Changing a nanobody against an RNA polymerase alpha subunit C-terminal domain-containing protein

The target, an RNA polymerase alpha subunit C-terminal domain-containing protein from the Rhizobium/Agrobacterium group: MCALNDRPNDRIEFSSLPPRLISVLSRQGISDLSVLAAMDDRQILLLDNIGHDYLQLIKAELARGRGKSVRKQ

The starting nanobody, numbered sequentially along its chain: QVQLVESGGGLVQAGDSLRVSCAGSGFPFDLYNVGWFRQAPGKEREFVASIHIVGIINYADSVRGRFTISRDNAESMMYLQMNSLKPEDTAVYYCAASKYYKPGPLRPERVNYWGQGTQVTVSS

In silico complex, binder last:
Amino acid sequence: MCALNDRPNDRIEFSSLPPRLISVLSRQGISDLSVLAAMDDRQILLLDNIGHDYLQLIKAELARGRGKSVRKQ
Amino acid sequence: QVQLVESGGGLVQAGDSLRVSCAGSGFPFDLYNVGWFRQAPGKEREFVASIHIVGIINYADSVRGRFTISRDNAESMMYLQMNSLKPEDTAVYYCAASKYYKPGPLRPERVNYWGQGTQVTVSS
Repeated sequence: MCALNDRPNDRIEFSSLPPRLISVLSRQGISDLSVLAAMDDRQILLLDNIGHDYLQLIKAELARGRGKSVRKQ
Repeated sequence: QVQLVESGGGLVQAGDSLRVSCAGSGFPFDLYNVGWFRQAPGKEREFVASIHIVGIINYADSVRGRFTISRDNAESMMYLQMNSLKPEDTAVYYCAASKYYKPGPLRPERVNYWGQGTQVTVSS
């Protein structure tokens, strides 16, 4: 068991997102995937400098953790 | 036309409760962190409370435990329930909306839209 402070760290700089997308998000104060996870597609597309290509990358990154257990079965 | 319109201010006695409201229009309300600032005569505008789009709530220490912020995104409304009011709470209360998503209190320099303010006066 790791340390008692082992919290999920969804820091975007440690994600698989491209560096330019990380920079775009960071300028708006978005440093954690959890903020993006709370937004729907319409909200994400309304973020500054975010288009459909970046939306799909964000959605793919958010989905990586949700599908693991289901796929194994 | 972006608008933030406060209502519900007034004159009350110390110990009373009051609820102020903020109606947003002309922008995607649910994309914004929203909050309240206040400005008393002769003082700088100060942070009161905020609620982040992810649901994180922050209060100034001076109001924690007495004030409650909430939002209704479907109606584009934000509320501040103010209980146990003190004369020191006398101020113009401004609603604010910000697209800067760092968790924590809103910063006035990051606020995109301000309301016109509503006066709250608490007499002793």

All structures and binding outcomes here were predicted by a computer model, not measured.

The first candidate made the change P28->D in the binder's CDR1, where proline packed against L46 on a target helix. It scored far below the starting design. The aspartate found no steady partner, and the binder's D30 lost its backbone hydrogen bond to the target's Q43. A charged group was probably a poor cover for leucine.

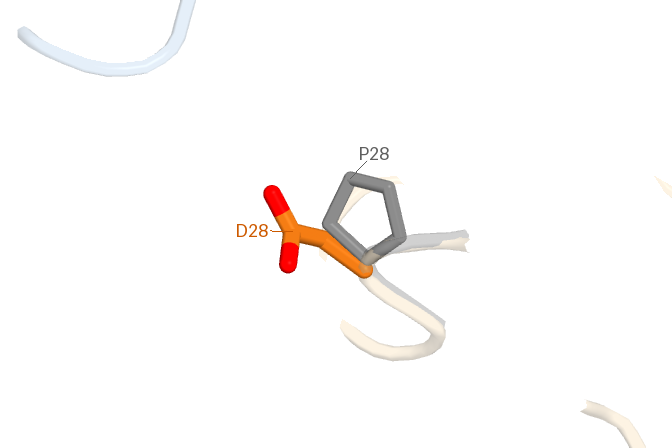
P28->D with the old binder laid onto the new pose and no target residue near enough to draw; close-ups show old side chains in gray, new ones in orange and target residues in blue. Throughout, dashed lines are the polar contacts of just the one model drawn; the description keeps to bonds found in a majority of the models.

Next came Y100->L in CDR3, replacing a tyrosine that lay against the target's Q28 and G29. This ranked far worse than the start, and the model could not place the binder reliably. Glycine leaves its backbone exposed, and a flat ring may have covered it better than branched leucine.

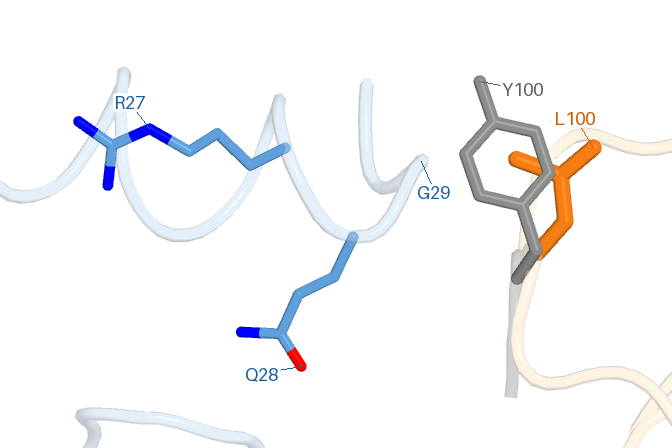
Y100->L beside the target's R27, Q28 and G29.

P28->I/V54->T altered both the proline on the target's L46 and a CDR2 valine touching the target's V35 and A38. The pair scored above the start and became the current lead. Both new residues kept the same partners, though the binder's K99 lost a hydrogen bond to the backbone of L46. Isoleucine offers a nonpolar surface and threonine keeps valine's branched shape, but the contacts did not explain the gain or show which change earned it.

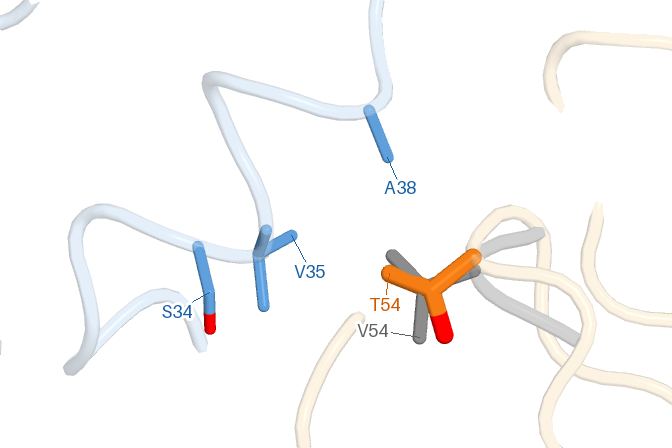
V54->T near the target's S34, V35 and A38.

Y101->G removed a CDR3 ring that packed against the target's Q28, I30 and L47, at a position whose backbone hydrogen-bonded to that of Q28. The candidate fell far below the current lead, with no dependable pose. Glycine can still form backbone bonds, so the likely costs were lost packing and a floppier loop.

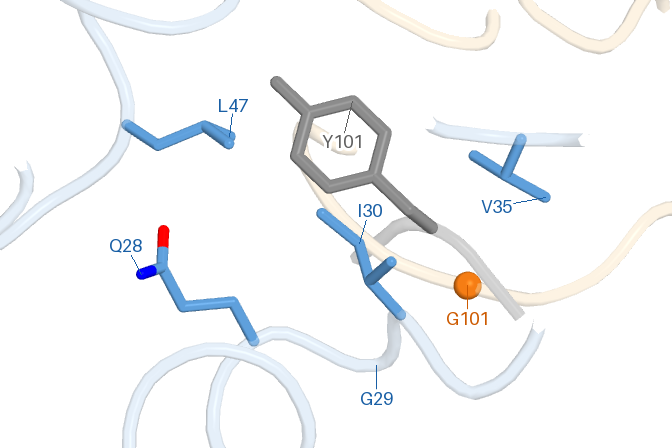
Y101->G with the target's Q28, G29, I30, V35 and L47.

L31->Y/Y101->W enlarged that same ring along with a CDR1 leucine resting on the target's Q43 and L46. The result ranked far worse, and its placement was uncertain. Either larger side chain may have crowded the interface.

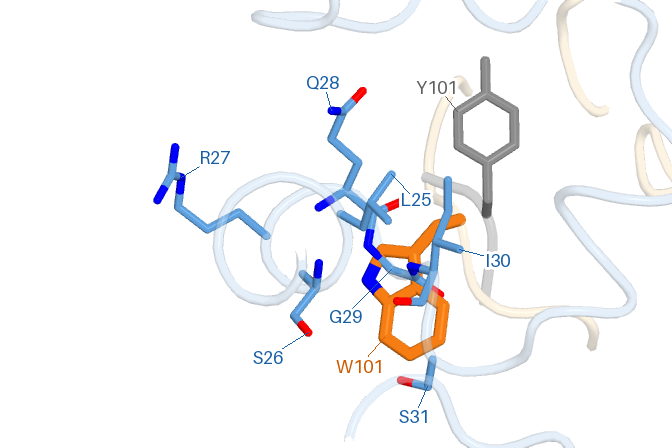
Y101->W laid onto the earlier design's pose, beside target residues L25 through S31.

In D30->E/I53->F, the original CDR1 aspartate formed a salt bridge with the target's R42 and a backbone hydrogen bond to Q43, while the CDR2 isoleucine touched the target's M39. This candidate scored far below the current lead. Glutamate kept the salt bridge but not the hydrogen bond, and phenylalanine still reached M39. Although the binder's K99 regained its bond to L46, its H52 and T54 came away from the target's V35 and A38 patch. The added bulk may have lifted CDR2 off that helix.

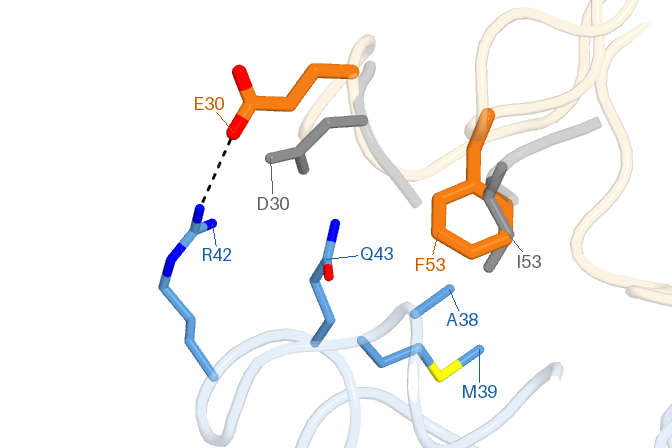
D30->E/I53->F with the target's A38, M39, R42 and Q43.

D30->T/I53->L revisited the binder residues that met R42, Q43 and M39. It ranked worse than the current lead. Leucine stayed on M39 and threonine kept the backbone bond to Q43, but the salt bridge disappeared. Losing that charge pairing was a plausible cause, though the leucine may also have contributed.

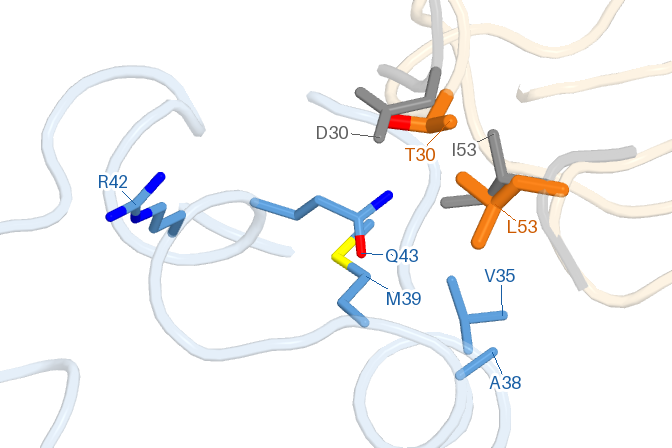
D30->T/I53->L with the target's V35, A38, M39, R42 and Q43.

Y100->M/K102->S changed the tyrosine on the target's Q28 and G29, together with a CDR3 lysine whose backbone hydrogen-bonded to that of G29. The score dropped far below the current lead's, and no trustworthy pose emerged. Serine could in principle keep a backbone bond, making the missing ring a suspect, but the two effects were not separated.

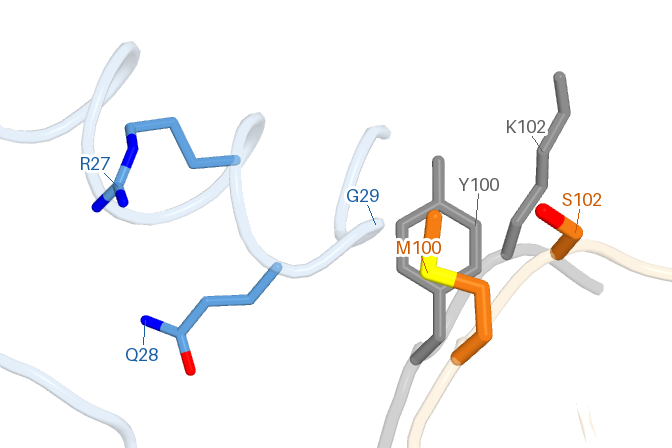
Y100->M/K102->S near the target's R27, Q28 and G29.

L31->E/Y100->E put acids in place of the leucine on the target's Q43 and L46 and the tyrosine on its Q28 and G29. It ranked far worse, leaving the binding arrangement unresolved. Burying a charge at either uncharged patch would probably have meant shedding water with little in return.

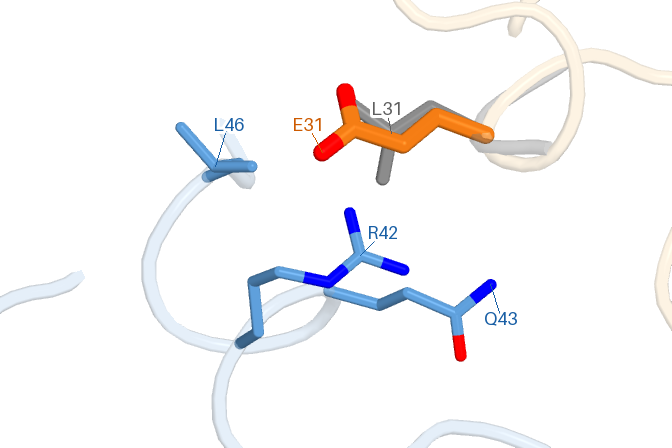
L31->E laid onto the earlier design's pose, near the target's R42, Q43 and L46.

L31->H changed only the leucine against the target's Q43 and L46. This candidate came in far below the current lead and could not be docked with confidence. A rigid, polar ring apparently suited the site less well than an aliphatic chain.

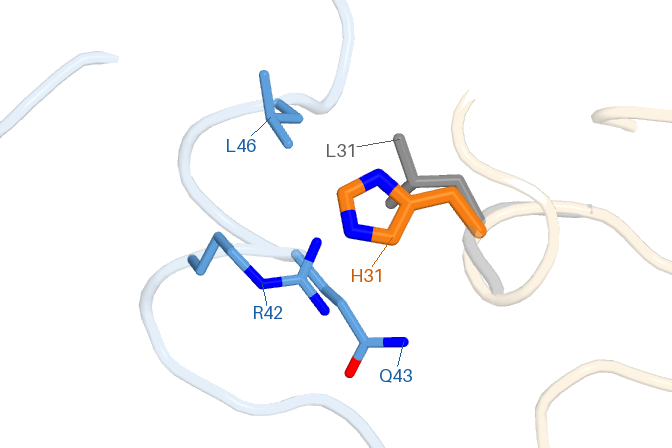
L31->H laid onto the earlier design's pose, near the target's R42, Q43 and L46.

L31->M replaced the same leucine, still resting on Q43 and L46. It ranked better and became the current lead, carrying I28 and T54 forward with it. Methionine kept those partners and also reached the target's L47. Its longer, flexible chain probably extended the nonpolar packing without crowding the site.

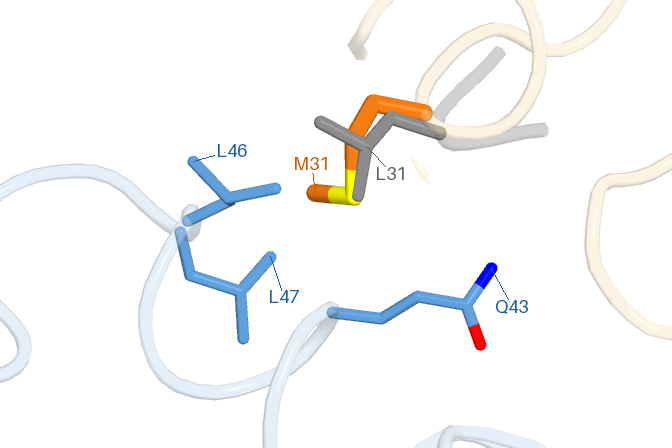
L31->M with the target's Q43, L46 and L47.

K102->E reversed the charge of the binder residue whose backbone bonded to the target's G29. It scored about level with the current lead and was not kept. The hydrogen bond survived, suggesting that the main chain mattered more here than the side chain's charge.

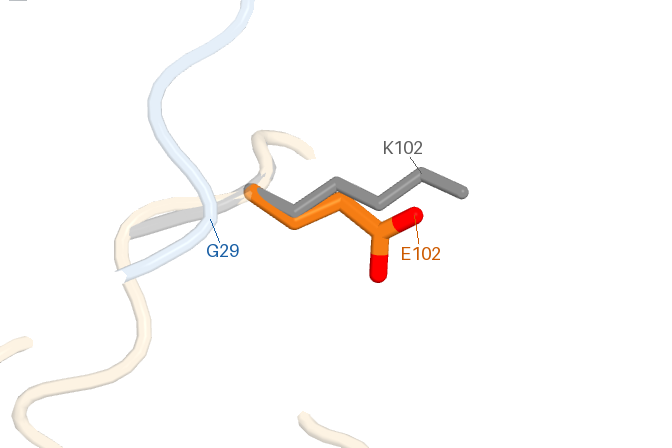
K102->E beside the target's G29.

Y100->S shrank the side chain covering the target's Q28 and G29. The candidate ranked far worse. Serine only grazed Q28, and although the binder's K102 now packed against G29, its H52 left the target's V35. Serine was probably too small to stand in for the ring.

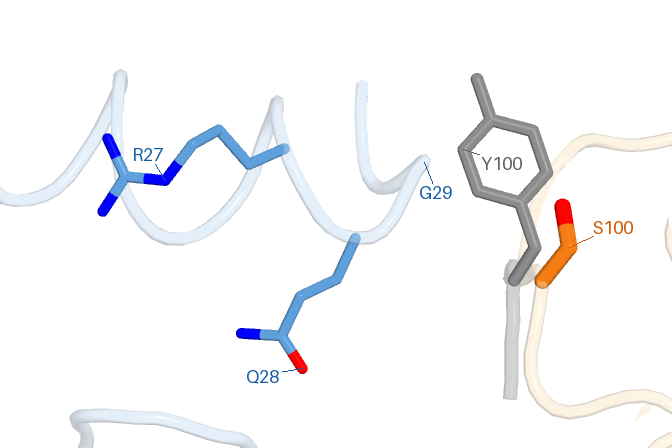
Y100->S near the target's R27, Q28 and G29.

M31->F/R110->N changed the methionine on the target's Q43, L46 and L47, plus a CDR3 arginine with no lasting target contact. It scored far below the current lead. Phenylalanine kept methionine's partners and asparagine stayed off the target, while the binder's Y101 stopped packing on Q28 and its K102 settled against G29. The stiff ring may have displaced CDR3, though an indirect effect from position 110 remained possible.

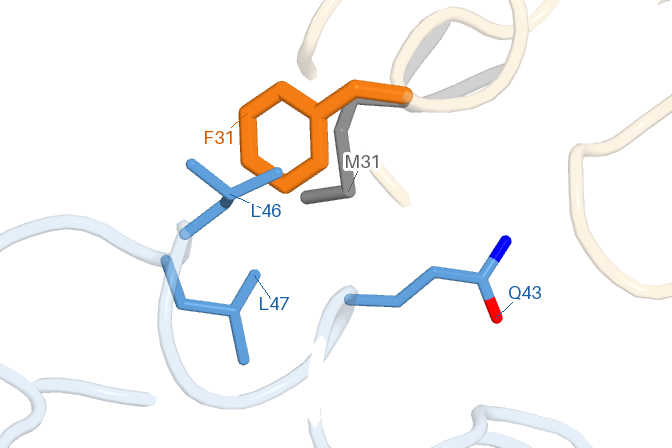
M31->F with the target's Q43, L46 and L47.

M31->F/I53->T paired the same replacement, at Q43, L46 and L47, with a change to the isoleucine on the target's M39. This too ranked far worse, and the model settled on no reliable pose. Every ring tried at binder position 31 had now appeared in a losing candidate, although threonine may also have covered M39 poorly.

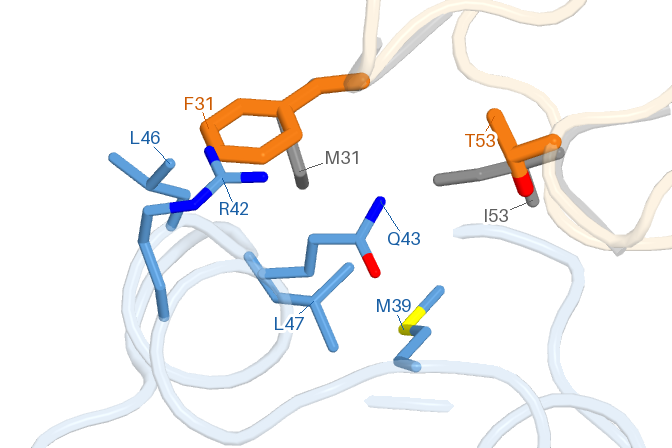
M31->F/I53->T laid onto the earlier design's pose, with the target's M39, R42, Q43, L46 and L47.

I28->Q/Y101->G replaced the binder's isoleucine on the target's L46 and the tyrosine that by then touched the target's Q28, I30, M39 and L47. It scored far below the current lead, without a credible pose. Y101->G alone had done similar damage to an earlier lead, so this said little about the glutamine.

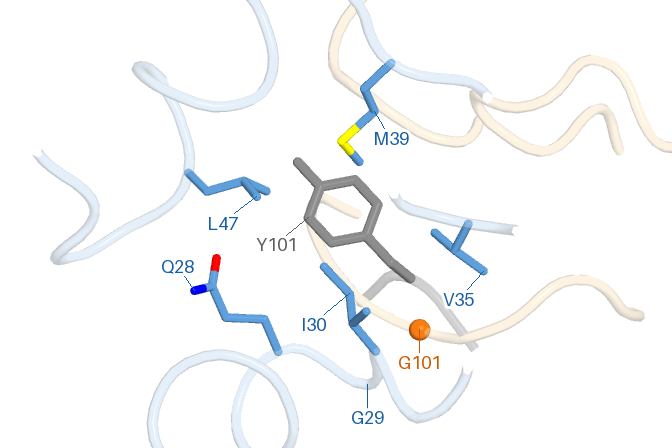
Y101->G laid onto the earlier design's pose, with the target's Q28, G29, I30, V35, M39 and L47.

Y100->M, this time alone, replaced the ring on the target's Q28 and G29. It ranked worse than the current lead, though by less than leucine or serine had trailed their leads. Methionine kept both contacts, perhaps because it was long and pliable enough to lie along the surface, while still lacking tyrosine's broad face.

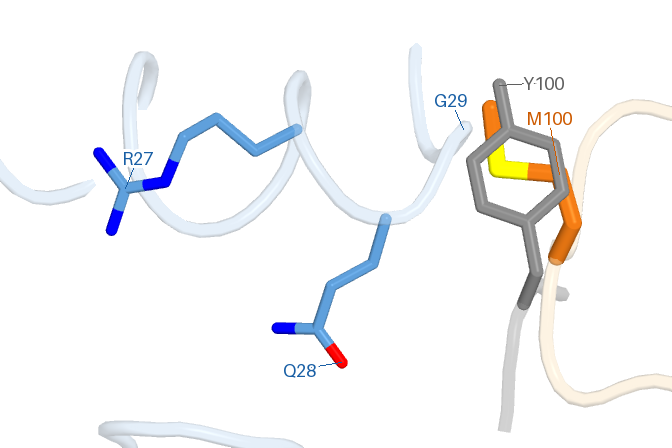
Y100->M beside the target's R27, Q28 and G29.

The best design overall carried P28->I/L31->M/V54->T. It ranked far better than the start, with a confidently predicted interface.

Its sequence: QVQLVESGGGLVQAGDSLRVSCAGSGFIFDMYNVGWFRQAPGKEREFVASIHITGIINYADSVRGRFTISRDNAESMMYLQMNSLKPEDTAVYYCAASKYYKPGPLRPERVNYWGQGTQVTVSS

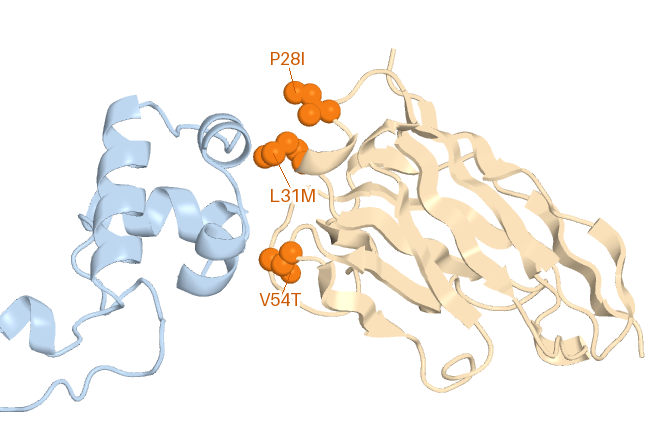
The whole final complex, with the target in pale blue, the binder in pale orange and the side chains that differ from the start as orange spheres.

Against this target, the predictions favored keeping both CDR3 tyrosines: Y100 over the target's Q28 and G29, and Y101 among its Q28, I30, M39 and L47. Backbone hydrogen bonds from binder positions 101 and 102 accompanied this packing, and 102 tolerated either charge. The binder's K99 paired with the target's D48, though it was never varied.

In CDR1, the predictions favored a nonpolar residue at 28 against the target's L46, aspartate at 30 opposite R42, and flexible methionine at 31 across Q43, L46 and L47. In CDR2, the best design used I53 on the target's M39, with H52 on V35 and compact T54 on V35 and A38, though none of these was tested alone. The changes to avoid, by these predictions, were an acid at binder position 28, histidine and probably other rings at 31, and removal of either tyrosine ring.